User: Which surface of the Bacillus YopX family protein does this 68-residue minibinder cover?

Target: MHATYRVWNGEKMYYWNDNGLSLTIKNDGSWLLWEDRNKIHIVASSDDGKSVLMWGSGVTDAAGRLFYDGSLFKAPVDINNHRHGNWAIHEVVYKNGTWVAQYVVSETGVVLPRGYVARELISYFDQESGDIVFEDGCLTADKTSAEIVGNIYEDYNRLVDGCREV

Starting binder: GTKIEKFNLTEKQWYDLSNIILDEIIIRNGGDPDDEEDIEKAEELIEEMFEKYKDDEGRATYDLPVPQ

Backbone model:
Amino acid sequence: MHATYRVWNGEKMYYWNDNGLSLTIKNDGSWLLWEDRNKIHIVASSDDGKSVLMWGSGVTDAAGRLFYDGSLFKAPVDINNHRHGNWAIHEVVYKNGTWVAQYVVSETGVVLPRGYVARELISYFDQESGDIVFEDGCLTADKTSAEIVGNIYEDYNRLVDGCREV
Amino acid sequence: GTKIEKFNLTEKQWYDLSNIILDEIIIRNGGDPDDEEDIEKAEELIEEMFEKYKDDEGRATYDLPVPQ
């Protein structure tokens, strides 16, 4: 089992499994991301005023893509099938010991205030299609209602603008 | 404290937002979100409120309490 993470440094996303990365976490809560085997080159830090460390959730979609803190995914608003198939863009957030989805924007461009929680992340997995399985250290359902479409640092504006009504 | 986010919504946007917060609307009106009759009542209320507050341009104001 690996600690899965990614780091946005203001211009590039680095993933835990990129070659040559090393993450240093200090006891004061600060961190450094190194990009070479000799730990000479720092590409991001907690103190540079722009970089963000995002942990993996341990949950993947059906295509094997890991949900990270700040992942954006498209899913039906009404996963219990009581409504007519409306969807929204959701953000993955870790809150109070669990991974949750927060609403970001409706399919017609209603932008929700930050912190508007939808459901626990695991709720978007289709339990009717089969058991949730454990693959490569991650929980994966045979089918999921959630489609990863980006992250808040690279894709937020594009995705929100794509939903706006004129 | 609780803040209110105000929206000025088209008909499609009104129903999108209402569907997102449907359980909250049901509970606020004394219902059970797992009860089909209470769901239907809330959907009727949502429609009634849109028609009541709709302006001449077909948009209606929606007030949403901000979480936390």

Advisor: It covers mostly loops, notably the target's stretch from E107 to Y116, along with strand residues Y103 and S106 and a patch around V77, R83 and N86. The binder's first helix lies across this surface, with its strands and second helix adding contacts. All structures and binding effects here are inferred by computation, not observed.

User: Take the start as the current lead. Binder D16, in the first helix, hydrogen-bonds to target N86, S106 and T108. Up, down or flat after D16N?

Advisor: Down, by prediction. N16 still bonds to S106 and rests against T108, but the hydrogen bonds to N86 and T108 disappear. An amide probably cannot replace the carboxylate as their acceptor.

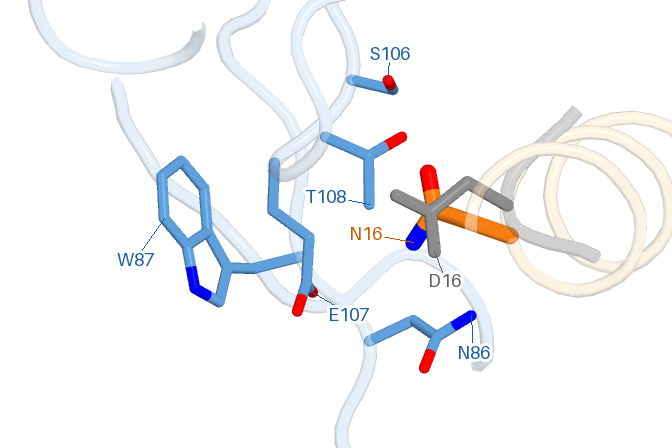
D16N, with the old side chain gray, the new one orange, and target residues including N86, S106 and T108 blue. Only one of the repeated predictions is pictured each time, with dashes for its possible hydrogen bonds; only those that persist from model to model count as bonds in the text.

User: How does D16L, replacing that same hydrogen-bonding aspartate, compare with the current lead?

Advisor: It is predicted to bind more weakly. Leucine lies against target N86, S106 and T108 without hydrogen bonding. Both substitutions suggest that filling this space is not enough, so D16 stays.

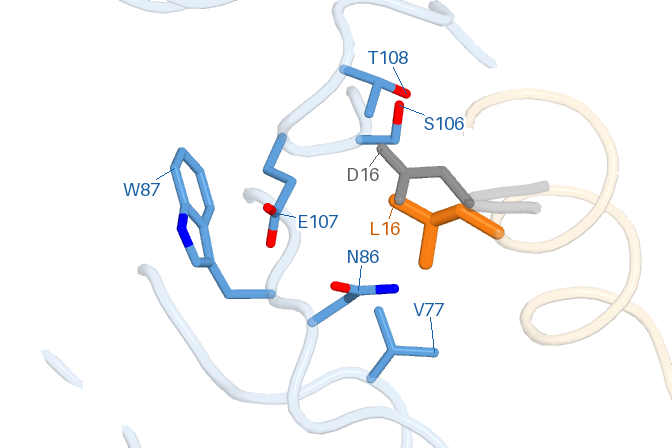
D16L beside target N86, S106 and T108.

User: Binder E36, in the second helix, has no lasting target contact. Would E36R be worth keeping?

Advisor: Not especially; predicted binding barely changes. Arginine finds no stable partner either, which may be why the charge reversal is tolerated.

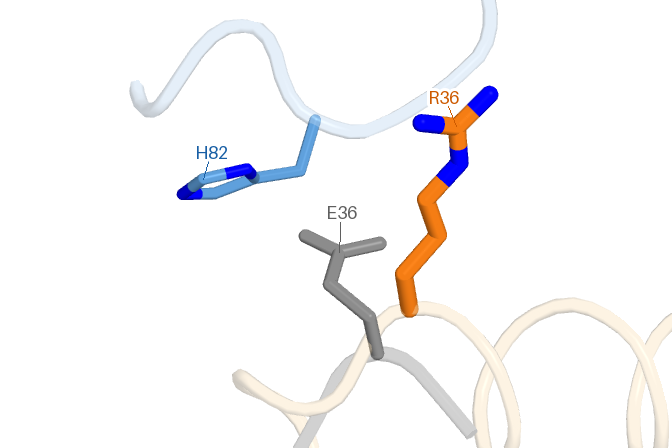
E36R near target H82.

User: The binder's terminal Q68 also lacks a regular partner on the target. What consequence does Q68R have?

Advisor: Essentially none for computed binding. R68 likewise makes no persistent contact, so its charge seems to go unused.

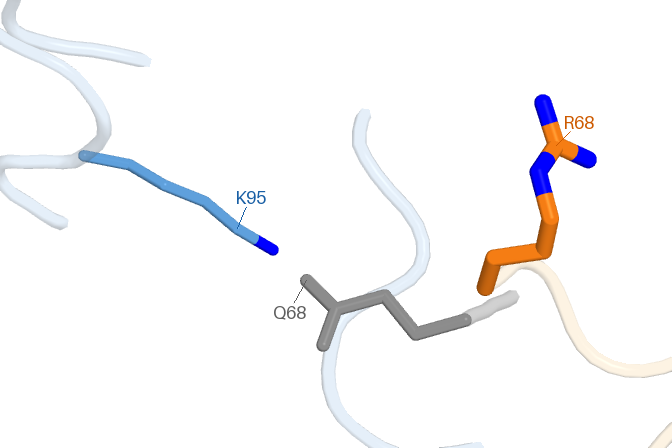
Q68R near target K95.

User: Binder E43, in the second helix, grazes target R83. Which way does binding move with E43Y?

Advisor: Neither way appreciably, in the prediction. Tyrosine packs against target H84 and hydrogen-bonds to it, but these contacts bring no evident net benefit. The start remains the current lead.

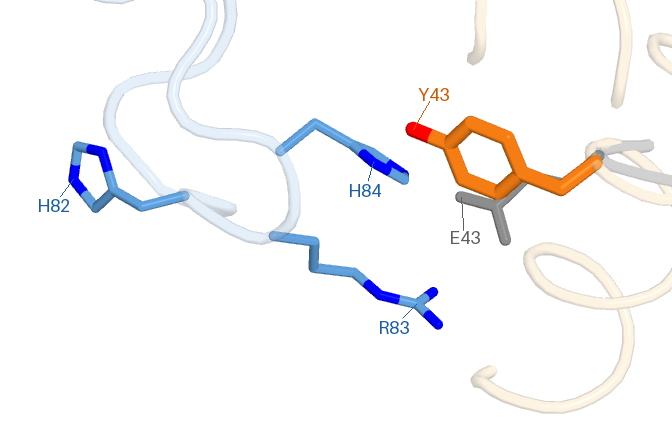
E43Y beside target H82, R83 and H84.

User: Binder I26, in the first helix, has no sustained target contact. What's the verdict on I26Q?

Advisor: Unfavorable: weaker predicted binding. Glutamine does not engage the target either, but contacts shift elsewhere: binder F7 and L9 leave target V110, and binder D16 loses its bond to the target's T108 backbone. Isoleucine may support the fold that positions them.

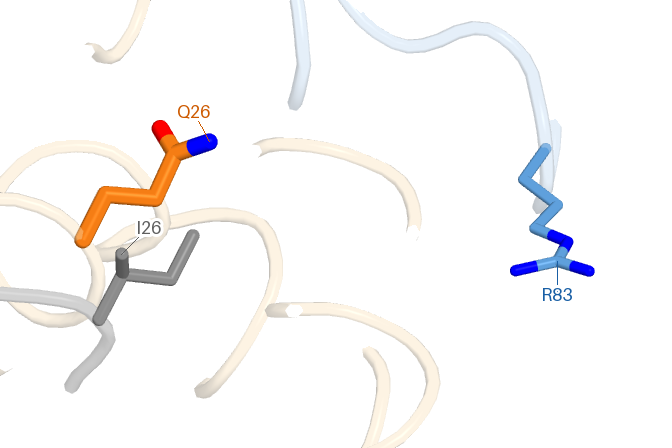
I26Q near target R83.

User: Binder N19, in the first helix, hydrogen-bonds to target N86. Up, down or flat after N19I?

Advisor: Up, by prediction, and this variant becomes the current lead. I19 packs against target H84 and N86, and binder Y15 also meets N86, although binder D16 loses its bond to target S106. Broader packing apparently outweighs the lost hydrogen bonds, even against polar residues.

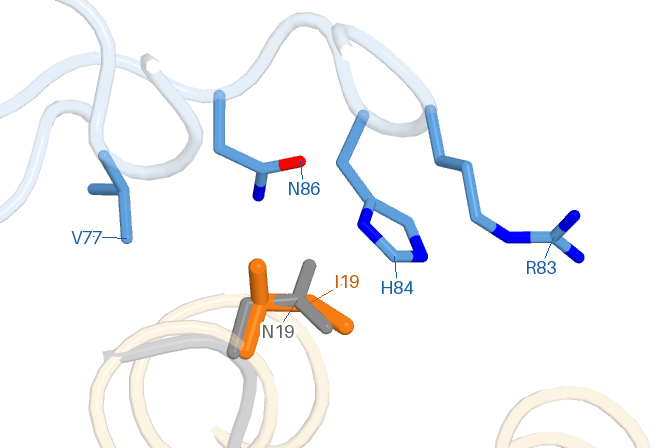
N19I among target V77, R83, H84 and N86.

User: Binder L17, in the same helix, lightly brushes target L112 in this design. How does L17K compare?

Advisor: It is predicted to bind far more weakly. No reliable bound arrangement emerges, so its contacts cannot be described. A charge is probably costly beside this nonpolar part of the target loop.

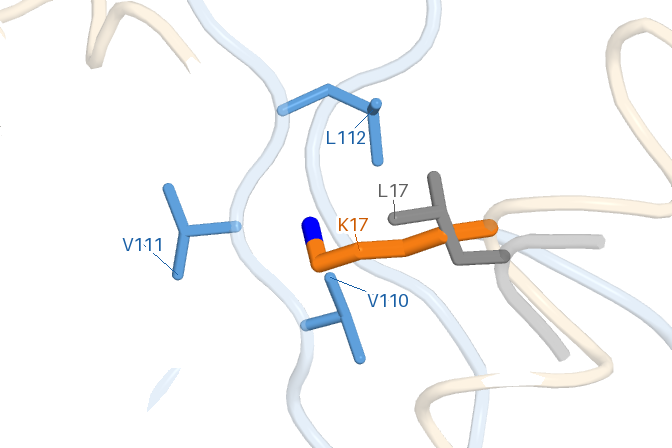
L17K laid onto the earlier design's pose, with target V110, V111 and L112.

User: Binder Y53, in the second helix, makes no consistent target contact. Would Y53N be worth keeping?

Advisor: Yes, modelled binding improves, and it joins N19I in the current lead. N53 has no consistent contact either, so direct interactions do not explain the gain.

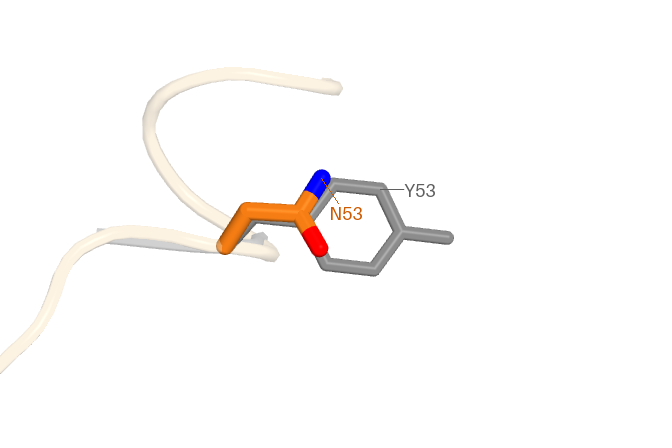
Y53N, with no target residue close enough to draw.

User: Binder E43 now forms a salt bridge with target R83 and a hydrogen bond to H84. What does E43Y do in this setting?

Advisor: Predicted binding becomes weaker. Tyrosine only skims R83, both polar interactions vanish, and binder Y15 leaves target N86. The same mutation is neutral in the starting design, probably because glutamate contributes less there.

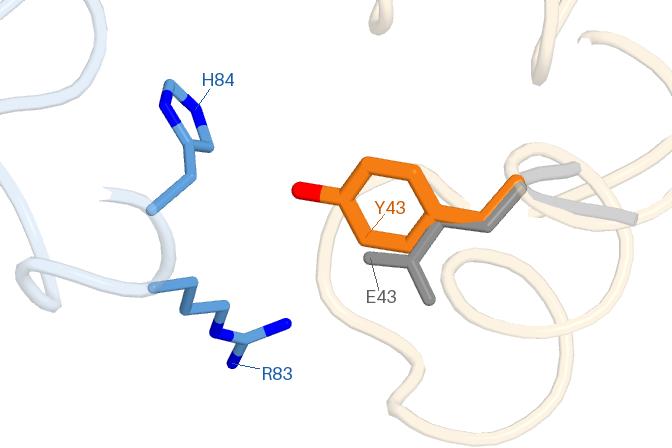
E43Y beside target R83 and H84.

User: Binder L22, in the first helix, just reaches target H84. Which direction does L22I take binding?

Advisor: There is no real shift in the prediction. Isoleucine brushes H84 just as lightly, and its similar size and hydrophobicity presumably make it equivalent. L22 stays.

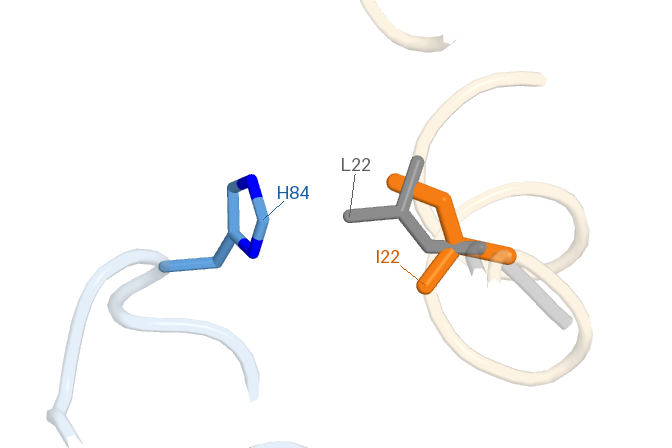
L22I beside target H84.

User: In the current lead, binder L17 rests against target V110. What's the verdict on L17S?

Advisor: Strongly unfavorable: much weaker predicted binding, with no dependable placement on the target. Serine is uncharged, so together with L17K this suggests that losing leucine's nonpolar bulk is itself damaging.

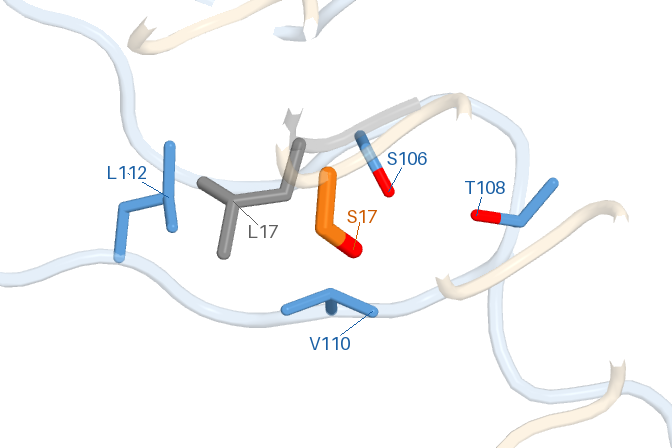
L17S with target S106, T108, V110 and L112.

User: Back to binder L22 and its glancing contact with target H84. Up, down or flat after L22H?

Advisor: Down, as computed. Histidine meets target I79, while binder I19 and E43 lose their packing and hydrogen bond, respectively, with H84. The polar ring may unsettle neighbors that matter more than its own new contact.

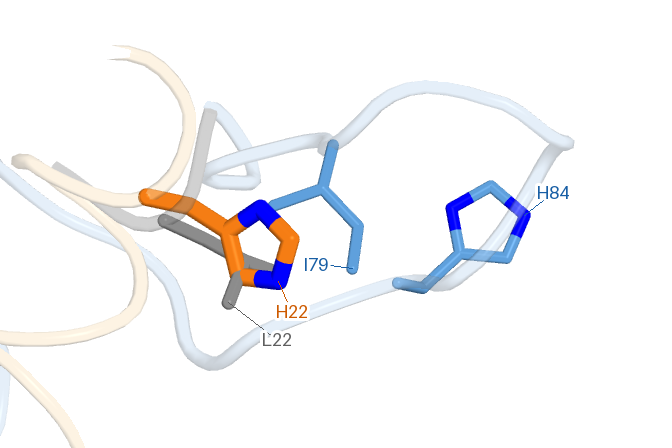
L22H beside target I79 and H84.

User: How does L17D, replacing the binder leucine that sits against target V110, compare with the current lead?

Advisor: It is expected to bind far more weakly. Aspartate hydrogen-bonds to target S106 and T108 and touches V110, but the binder sits differently. As with lysine and serine, a polar residue seems unable to support the original fit.

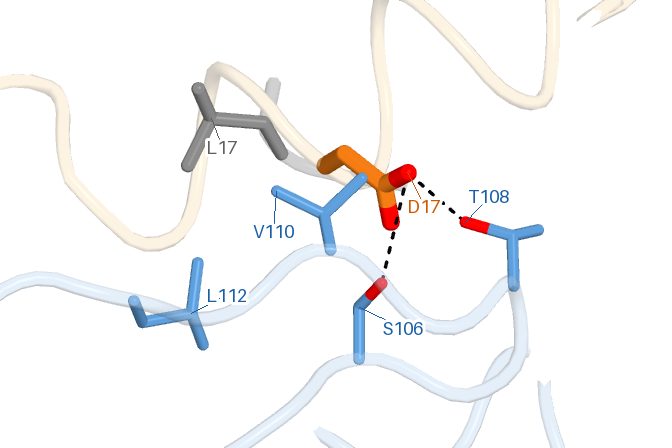
L17D with target S106, T108, V110 and L112.

User: Binder Q13, in the first helix, bonds to the backbone of target T108 and packs against T108 and V110. Would Q13T be worth adopting?

Advisor: No, predicted binding declines sharply. Threonine still touches T108 but loses the backbone bond and V110, and binder E24 stops bonding to target Y116. The shorter side chain probably lacks the reach to bond and pack at once.

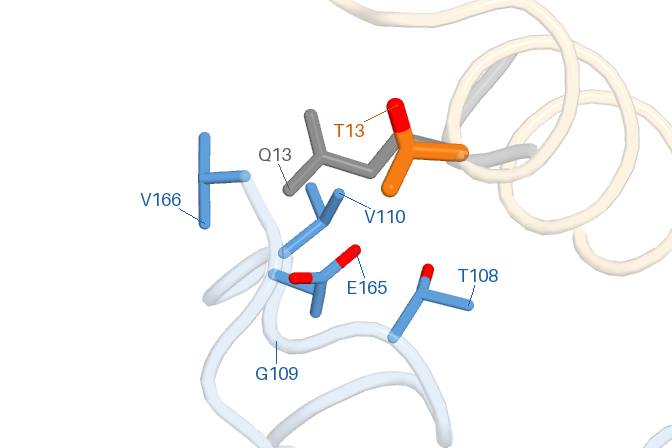
Q13T with target T108, G109, V110 and E165.

User: Binder P67, in the second strand, lies against target Y116. What consequence does P67V have?

Advisor: Modelled binding becomes much weaker. Valine holds no steady contact, and binder L64 comes away from target P113. Proline's ring often sits well against aromatic rings, and its rigidity may also keep this strand aligned.

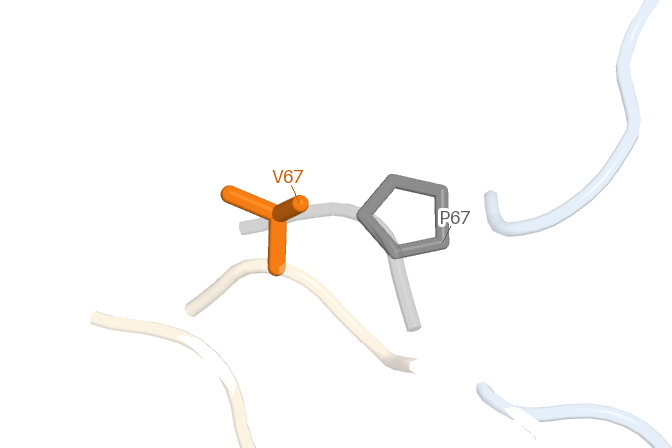
P67V, with the old binder laid onto the new pose and no target residue close enough to draw.

User: Binder I21, in the first helix, also packs against target Y116. Which way does binding go with I21A?

Advisor: Upward: predicted binding improves, and the current lead takes on this mutation. Alanine hardly reaches Y116, but neighboring binder I20 now packs against it. Removing bulk may let the tyrosine settle more comfortably against the helix.

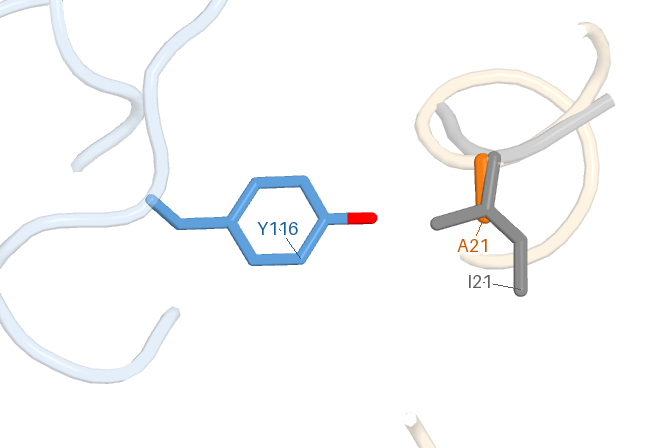
I21A beside target Y116.

User: Binder P65, in the second strand, only skims target Y116. What's the verdict on P65W?

Advisor: Indifferent: no real change is predicted, so P65 stays. Tryptophan makes equally faint contact with Y116, suggesting that its bulk goes unused. Binder T10 loses its hydrogen bond to target E165 without an evident net cost.

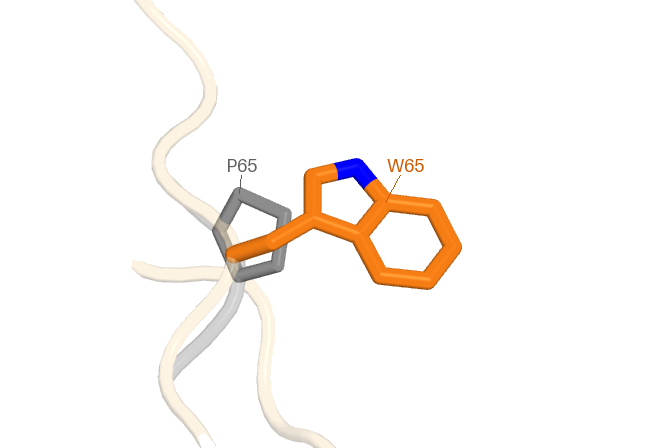
P65W, with no target residue close enough to draw.

User: Which design ranks best overall?

Advisor: The variant carrying N19I, I21A and Y53N, which is predicted to bind far better than the start and has a confidently modelled interface.

Its sequence: GTKIEKFNLTEKQWYDLSIIALDEIIIRNGGDPDDEEDIEKAEELIEEMFEKNKDDEGRATYDLPVPQ

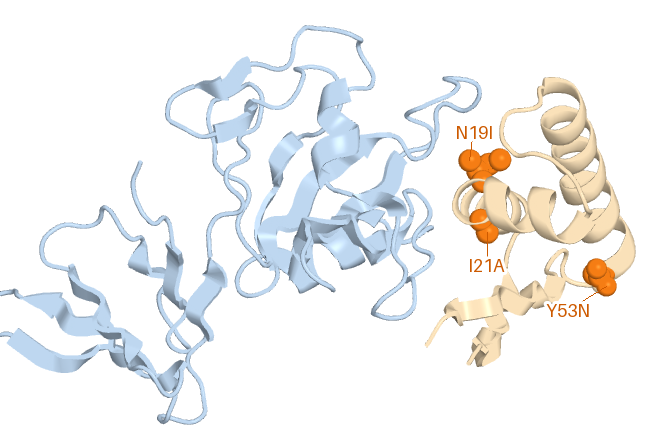
The whole final complex, with the target pale blue, the binder pale orange, and the side chains that differ from the start as orange spheres.

User: What does this target want from a binder?

Advisor: The predictions favor a helix that meets the target's T108 and V110 with both hydrogen bonds and nonpolar packing. On the binder, that means a long polar side chain, Q13, and a carboxylate, D16, bonding to the T108 backbone, with hydrophobic L17 against V110. Binder F7 and L9 also cover V110, though no variant tests them.

Along the same helix, they favor isoleucine at 19 against target H84 and N86, and a small alanine at 21 beside I20, which contacts target V77, Y103, L112 and Y116. In the binder's second strand, L64 and V66 cover target P113 and Y116. Proline is preferred to valine at 67, although it is not among the final design's steady contacts. Binder E43 supplies an acidic partner for target R83 and H84. Away from direct contact, the binder fares better with I26 than glutamine and with N53 than tyrosine.

The predictions argue most strongly against polar or charged residues at binder position 17, threonine at 13 and valine at 67. They also disfavor losing the carboxylate at 16, placing histidine at 22, or trading an established salt bridge at 43 for tyrosine.